# Reading a minibinder interface with a DUF433 protein

The target is a bacterial DUF433 domain-containing protein.

Target sequence: MALVVSDPDILGGEPVFAGTRVPIKNLTDYLEGGDTLDTFLDHFPSVRREQAVAFLEAAREHLAAVAATAAE

Starting minibinder: SEEEEERKRVVAEMIRELDGLVREILLSDVEDAQEIRKRLYRILKEIARKAEAGELTKEDAERILAELRRLKEEFARVLEEEERRAAQ

Computed backbone of the complex, before any changes:
């Protein structure tokens, strides 16, 4: 089951949390502004905490891998 | 080269510190830490941008690691103040 879906019929293909119309960008905008994850989830209740946490864990793992590879 | 291996070691240390701080600070529910979370997120973006461009130098990693350690200390102070107020 995918965490993120890009469907041309949803916001022109904008990446959204699976099963929602909430863009991934909304989460990263809240984090950039220093808001808590709880605040984001309160404002976008169709997103489950488990979805947001899983996305962030996957993004962190990806960042670590890219940084390690670029260190070559 | 020995210089490249040292860069890899510093980057690895930077990543380990970052992982701990993301869990502790970025995903925290500590409202008084908003500015600390913003600074941590900007560091994340800098690391991502430089790593993808092949521009993450040893000097960048050393500077970033020092910044991460300062943020950790700042966050510890925010937590202590919050716990002190909650205990009052």

Every structure and binding outcome described here is a computed prediction, and none comes from a laboratory measurement.

## The target's C-terminal stretch and the turn at G33 and G34

The first step is E4Q, near the start of the binder's first helix, and it brings a predicted gain. Glutamate and glutamine alike only graze target A71 and E72, but nearby, binder R7 trades a hydrogen bond to the backbone of target A70 for one to the backbone of E72. Removing a negative charge beside the acidic E72 may be what helps. This design becomes the parent, on which subsequent mutations are made.

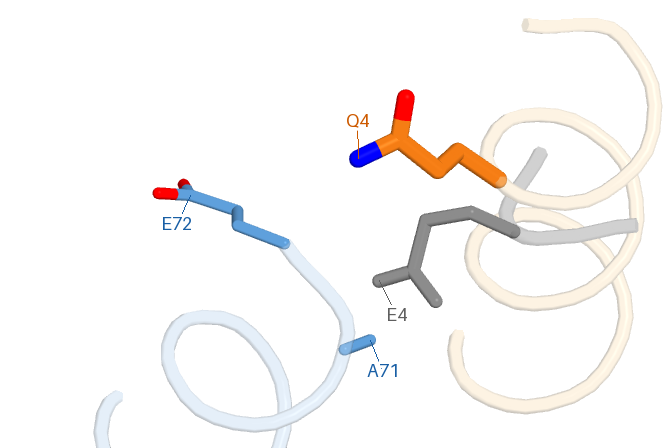
Binder mutation E4Q beside target A71 and E72, with the old side chain in gray, the new one in orange and target residues in blue. In every panel, a dashed line is a polar contact in that particular model; the text follows the consensus of the predictions, so the two can differ.

I15T, further along the first helix, makes a poorer predicted binder than the parent. Isoleucine lies across target A64, A67 and A68, whereas threonine reaches only A64. Alanines offer a low, nonpolar surface, which the smaller and more polar threonine probably covers less well. The parent keeps I15.

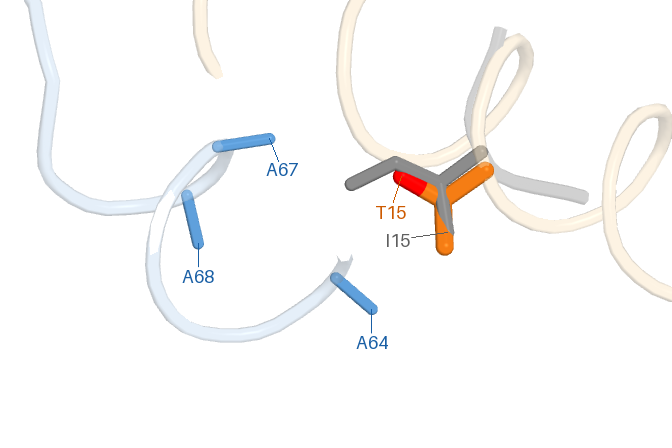
I15T shown with target A64, A67 and A68.

With Q34E, in the binder's second helix, predicted binding is reduced. Both side chains rest against target G34, but glutamine's hydrogen bond to the backbone of target G33 disappears. An amide can donate a hydrogen bond to a backbone carbonyl and a charged carboxylate cannot. The new charge may also be unwelcome near target D35, and the mutation is dropped.

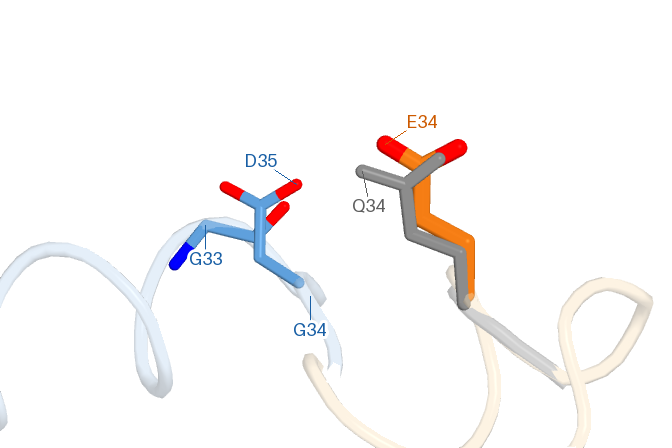
Q34E next to target G33, G34 and D35.

A51P, later in the second helix, causes a large predicted loss. Alanine fits against target V66 and A67, while proline retains just a glancing contact with V66. New contacts elsewhere, from binder L27, L44 and L56 to target L56, L63 and A70 respectively, do not compensate. Proline lacks the backbone NH that a helix uses for hydrogen bonding, so it may distort this segment. A51 stays.

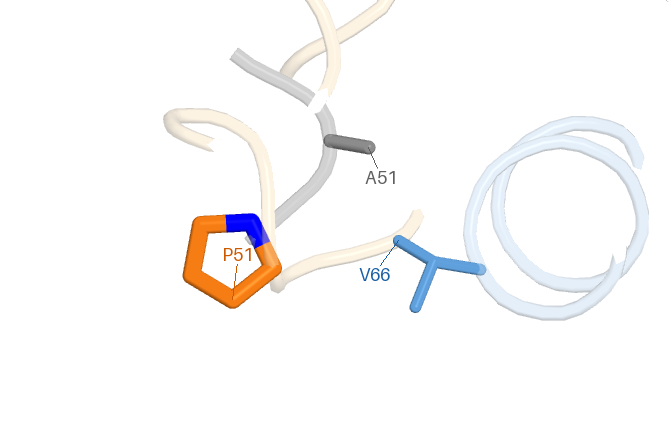
A51P near target V66, with the old binder superimposed on the new pose.

The next step, Q34L, returns to the early part of the second helix and gives a predicted loss. Like glutamate, leucine keeps the contact with target G34 and forfeits the hydrogen bond to the G33 backbone. Since leucine is neutral, charge cannot account for both results, and the missing bond is the likelier common cause. The parent retains Q34.

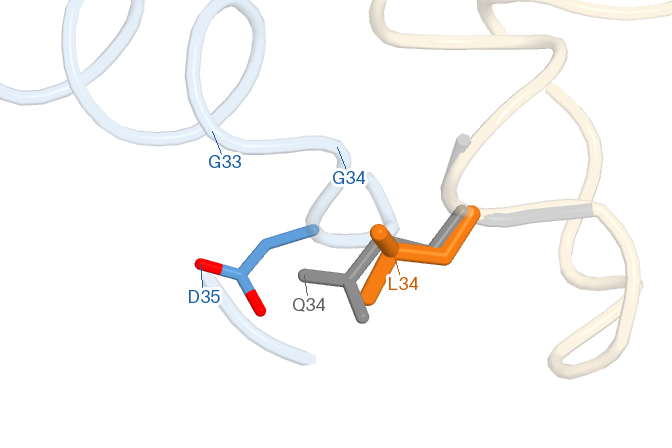
Q34L alongside target G33, G34 and D35.

## Charged side chains facing target A71, E32 and R60

K8R, in the first helix, leaves predicted binding essentially unchanged. Arginine leans on target A71 just as lysine does. Both are long and positively charged, and arginine's broader head finds no additional partner, so there is little to tell them apart. The parent keeps K8.

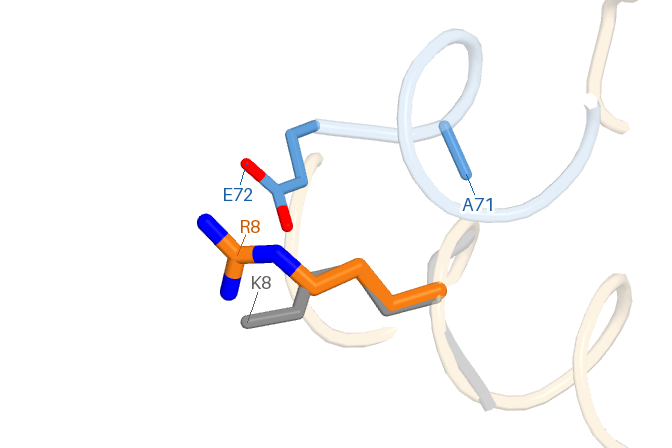
K8R with target A71 and E72.

The same exchange in the second helix, K45R, yields neither a clear predicted gain nor a loss. Lysine forms a salt bridge with target E32, whereas arginine hardly reaches that residue. Losing the bridge at no evident cost suggests that it contributes little, as is common for charge pairs that compete with water. K45 remains.

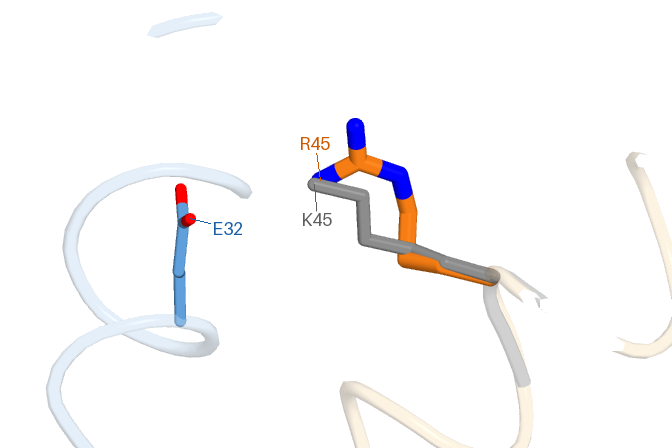
K45R and target E32.

Predicted binding is also about the same after D19G, in the first helix. Aspartate lies against target R60 and makes a salt bridge with it, while glycine, having no side chain, is left with only a faint contact. The aspartate therefore seems to offer little net benefit, however attractive the pairing looks. Glycine is not adopted.

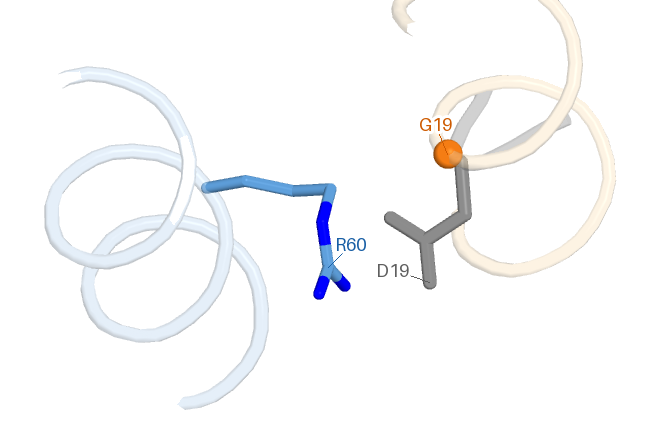
D19G opposite target R60.

## The nonpolar surface around target L63 and L31

L44A shortens a side chain in the second helix, and the result is a poorer predicted binder. Neither leucine nor alanine does more than brush target L63, so the direct contact explains little. Elsewhere, binder R7 loses its hydrogen bond to the backbone of target E72, and binder L26 comes away from target L31. L44 may help hold the binder in a shape that supports those contacts, and it is kept.

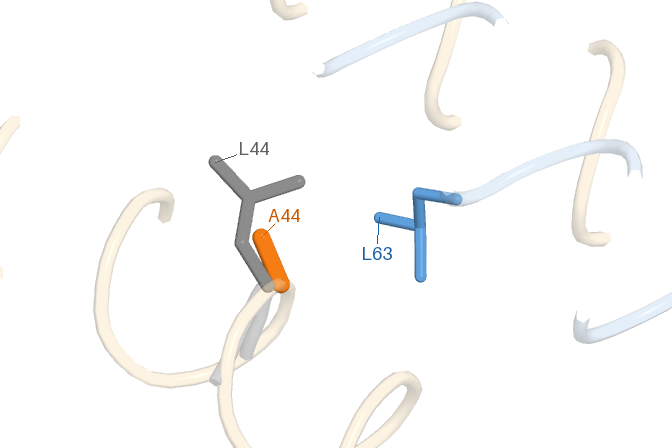
L44A beside target L63.

Enlarging the same side chain with L44F also reduces predicted binding. Phenylalanine presses against target A59, R60 and L63, a much fuller contact than leucine makes, so the amount of contact does not explain the loss. Taken with the alanine result, this suggests a space sized for leucine, where a rigid ring may strain the fit. The parent is unchanged.

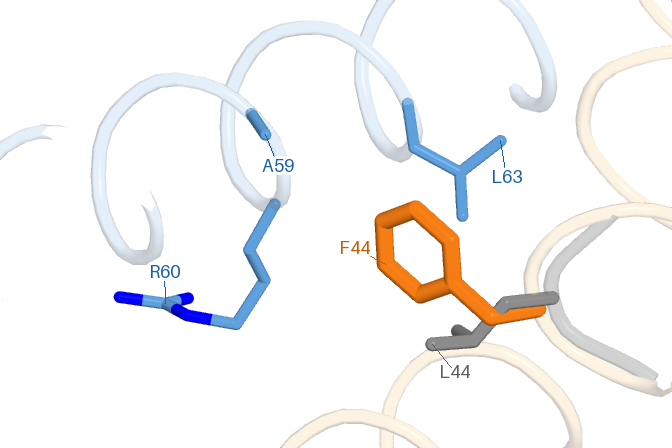
L44F among target A59, R60 and L63.

L26P, late in the first helix, produces a large predicted loss. Leucine's close contact with target L31 gives way to light touches on target L31, T36 and L37. Binder R7 regains its hydrogen bond to the backbone of target A70, which is not enough. Proline removes a hydrophobic contact and may also disturb the helix, and this step cannot separate the two effects. L26 stays.

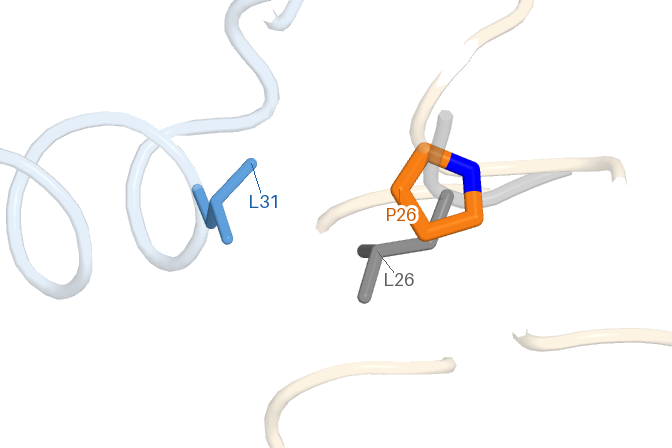
L26P shown against target L31.

## Around the target's loop from G34 to T36

K38Y, in the second helix, makes a far poorer predicted binder. Lysine runs along target G33 and G34, but tyrosine only skims E32 and G34. Added contacts between binder L27 and target L56, and between binder R37 and target T36, do not rescue it. Glycines leave the target's backbone exposed, and a flexible chain probably follows that surface better than a bulky ring. The mutation is discarded.

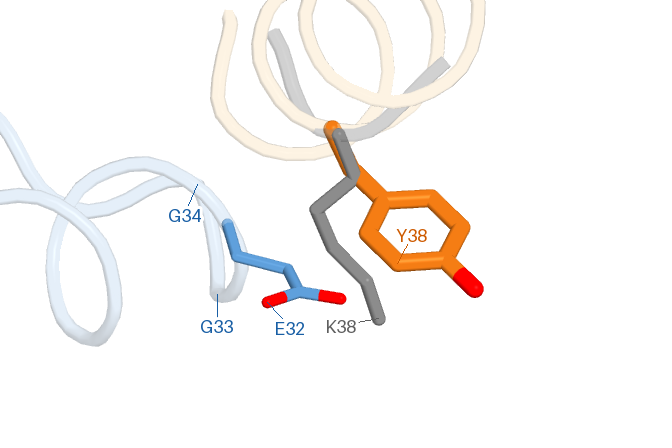
K38Y near target E32, G33 and G34.

Predicted binding is sharply reduced by L27K, near the end of the first helix. In the parent, leucine makes only slight contact with target L37 and L56. The lysine variant cannot be placed reliably on the target, so its contacts are unknown. One plausible reading is that a charge is costly beside these nonpolar residues, even where the original contact is light. The parent keeps L27.

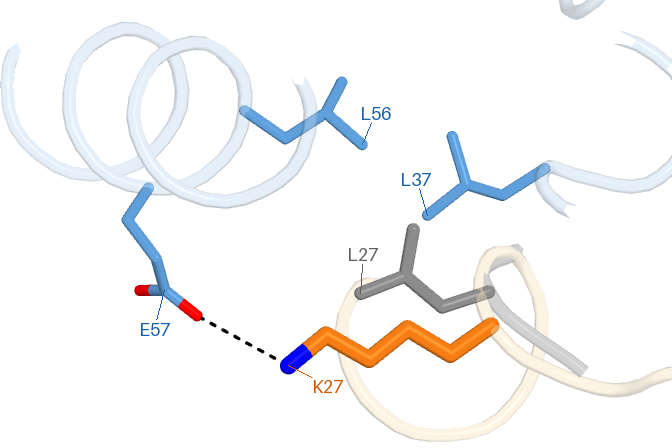
L27K with target L37, L56 and E57.

A large predicted loss follows Y41H, in the middle of the second helix. Tyrosine spans target L31 and E32, while histidine holds on to E32 alone. Its smaller, more polar ring appears unable to cover L31, the same target residue whose contact weakens with L26P. Y41 is retained.

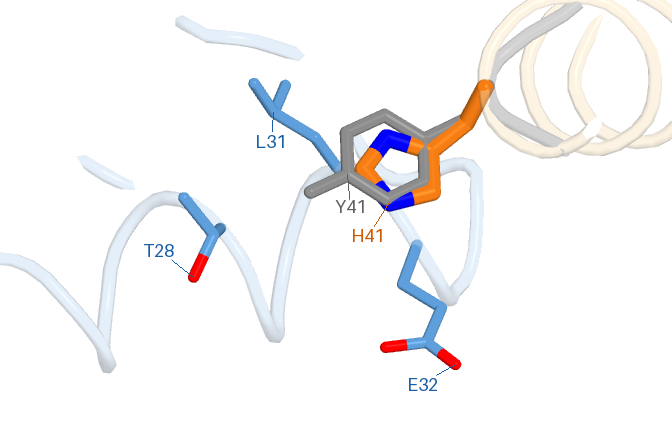
Y41H facing target T28, L31 and E32.

R37Y, one helical turn earlier, is a much poorer predicted binder than the parent. Arginine sits against target G34 and hydrogen-bonds to its backbone. With tyrosine, the modelled arrangement of the complex is too uncertain to interpret. The ring may lack the reach and flexibility that let arginine make this bond, though that inference rests on the parent's contacts alone. R37 stays.

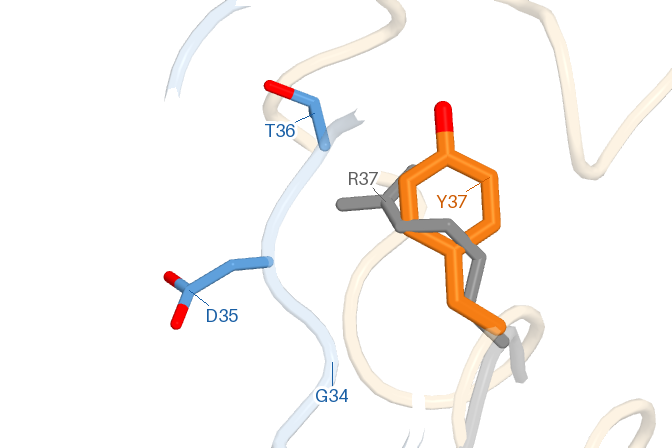
R37Y by target G34, D35 and T36.

K38Q, at the neighbouring position, leaves predicted binding much as it is. Glutamine gives up lysine's contact with target G34, but stays against G33 and hydrogen-bonds to its backbone. Meanwhile, binder L44 settles onto target L63 and binder L56 parts from target A67. Positive charge thus seems dispensable here, which supports shape as the trouble with tyrosine. The parent keeps K38.

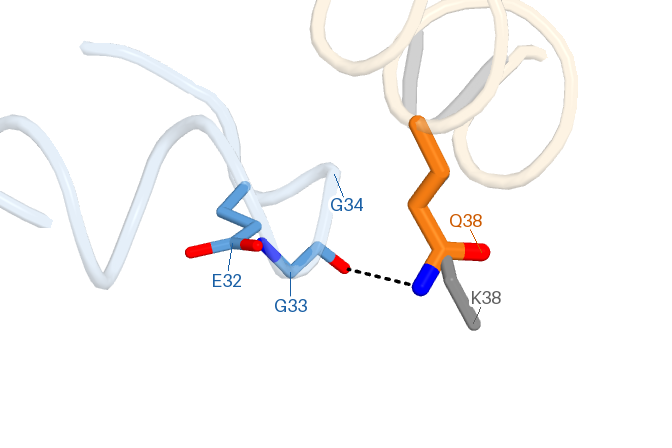
K38Q alongside target E32, G33 and G34.

With Y41F in the second helix, predicted binding holds steady. Phenylalanine preserves the contacts with target L31 and E32 and extends to T28. Binder L27, D29 and R37 also pick up contacts with target L56, D38 and T36 respectively, without any clear benefit. Set beside histidine, this suggests that the large nonpolar ring matters and the hydroxyl does not. The mutation is not carried forward.

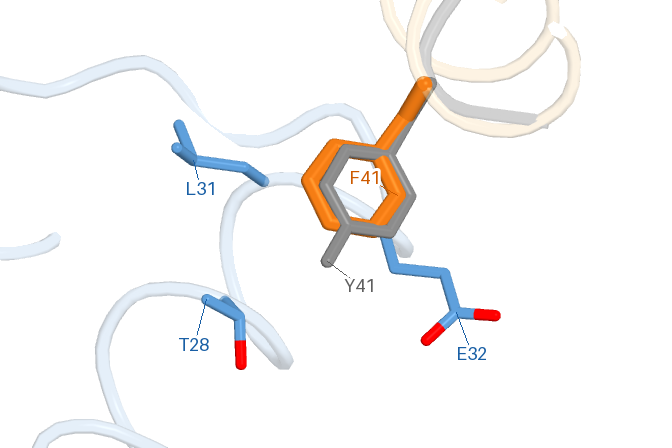
Y41F shown with target T28, L31 and E32.

## Polar contacts at target R60 and D35

D19N, in the first helix, improves predicted binding. Asparagine stays against target R60 and replaces the salt bridge with a hydrogen bond. Binder L18 and L44 both gain contact with target L63, while binder V11 loses its contact with target A67. A neutral amide may engage R60 at a lower cost in shed water than a carboxylate. That would also fit the even result with glycine, which gives up both the interaction and its cost. This design, carrying E4Q as well, becomes the parent.

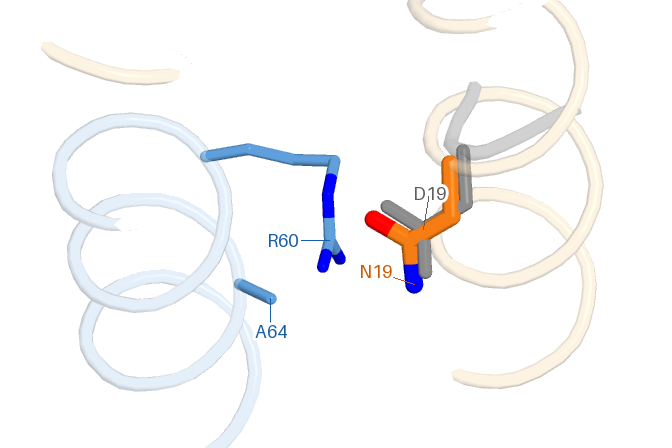
D19N beside target R60 and A64.

Against this new parent, Q34K in the second helix makes no appreciable difference to predicted binding. Lysine keeps the contact with target G34 and loses the hydrogen bond to the G33 backbone, as glutamate and leucine do. Unlike them, it forms a salt bridge with target D35, which plausibly makes up for the missing bond. Q34 is kept.

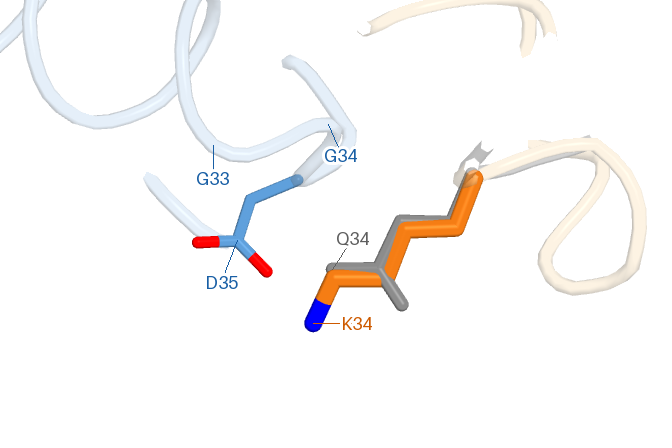
Q34K next to target G33, G34 and D35.

## The interface as a whole

The best design carries E4Q and D19N. It is a far better predicted binder than the starting design, and its interface is modelled with confidence.

Final sequence: SEEQEERKRVVAEMIRELNGLVREILLSDVEDAQEIRKRLYRILKEIARKAEAGELTKEDAERILAELRRLKEEFARVLEEEERRAAQ

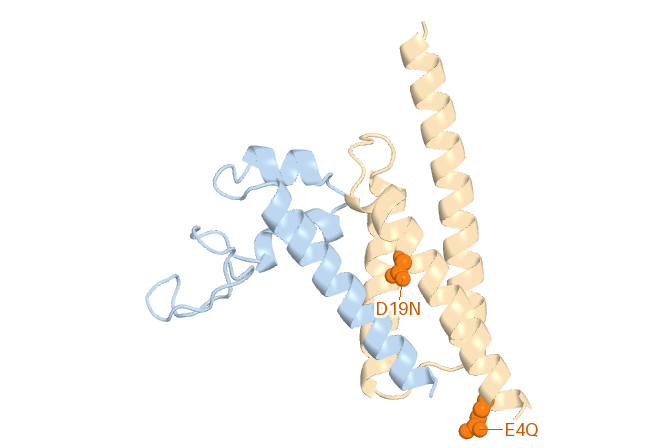
The whole final complex, with the target in pale blue, the binder in pale orange and the side chains changed by E4Q and D19N as orange spheres.

The predictions favor a binder that covers the target's nonpolar surfaces with side chains of matching size. Binder position 15 prefers isoleucine to threonine for spanning target A64, A67 and A68. Target L31 is best covered by binder L26 together with tyrosine or phenylalanine at position 41. Binder L27 suits the surface at target L56, binder A51 fits against target V66, and at binder position 44, beside target L63, leucine does better than both the smaller and the larger replacement.

Around target G33 and G34, the predictions favor flexible polar side chains: arginine at binder position 37, and glutamine or lysine at positions 34 and 38. Neutral amides are preferred to acids at binder position 19, facing target R60, and at position 4, near where binder R7 hydrogen-bonds to the target's C-terminal backbone. Binder positions 8 and 45 accept either lysine or arginine.

The changes to avoid, by these predictions, are proline at binder helix positions 26 and 51, lysine at 27, tyrosine at 37 or 38, histidine at 41, and a residue at 34 that gives up the backbone hydrogen bond without a polar contact to replace it.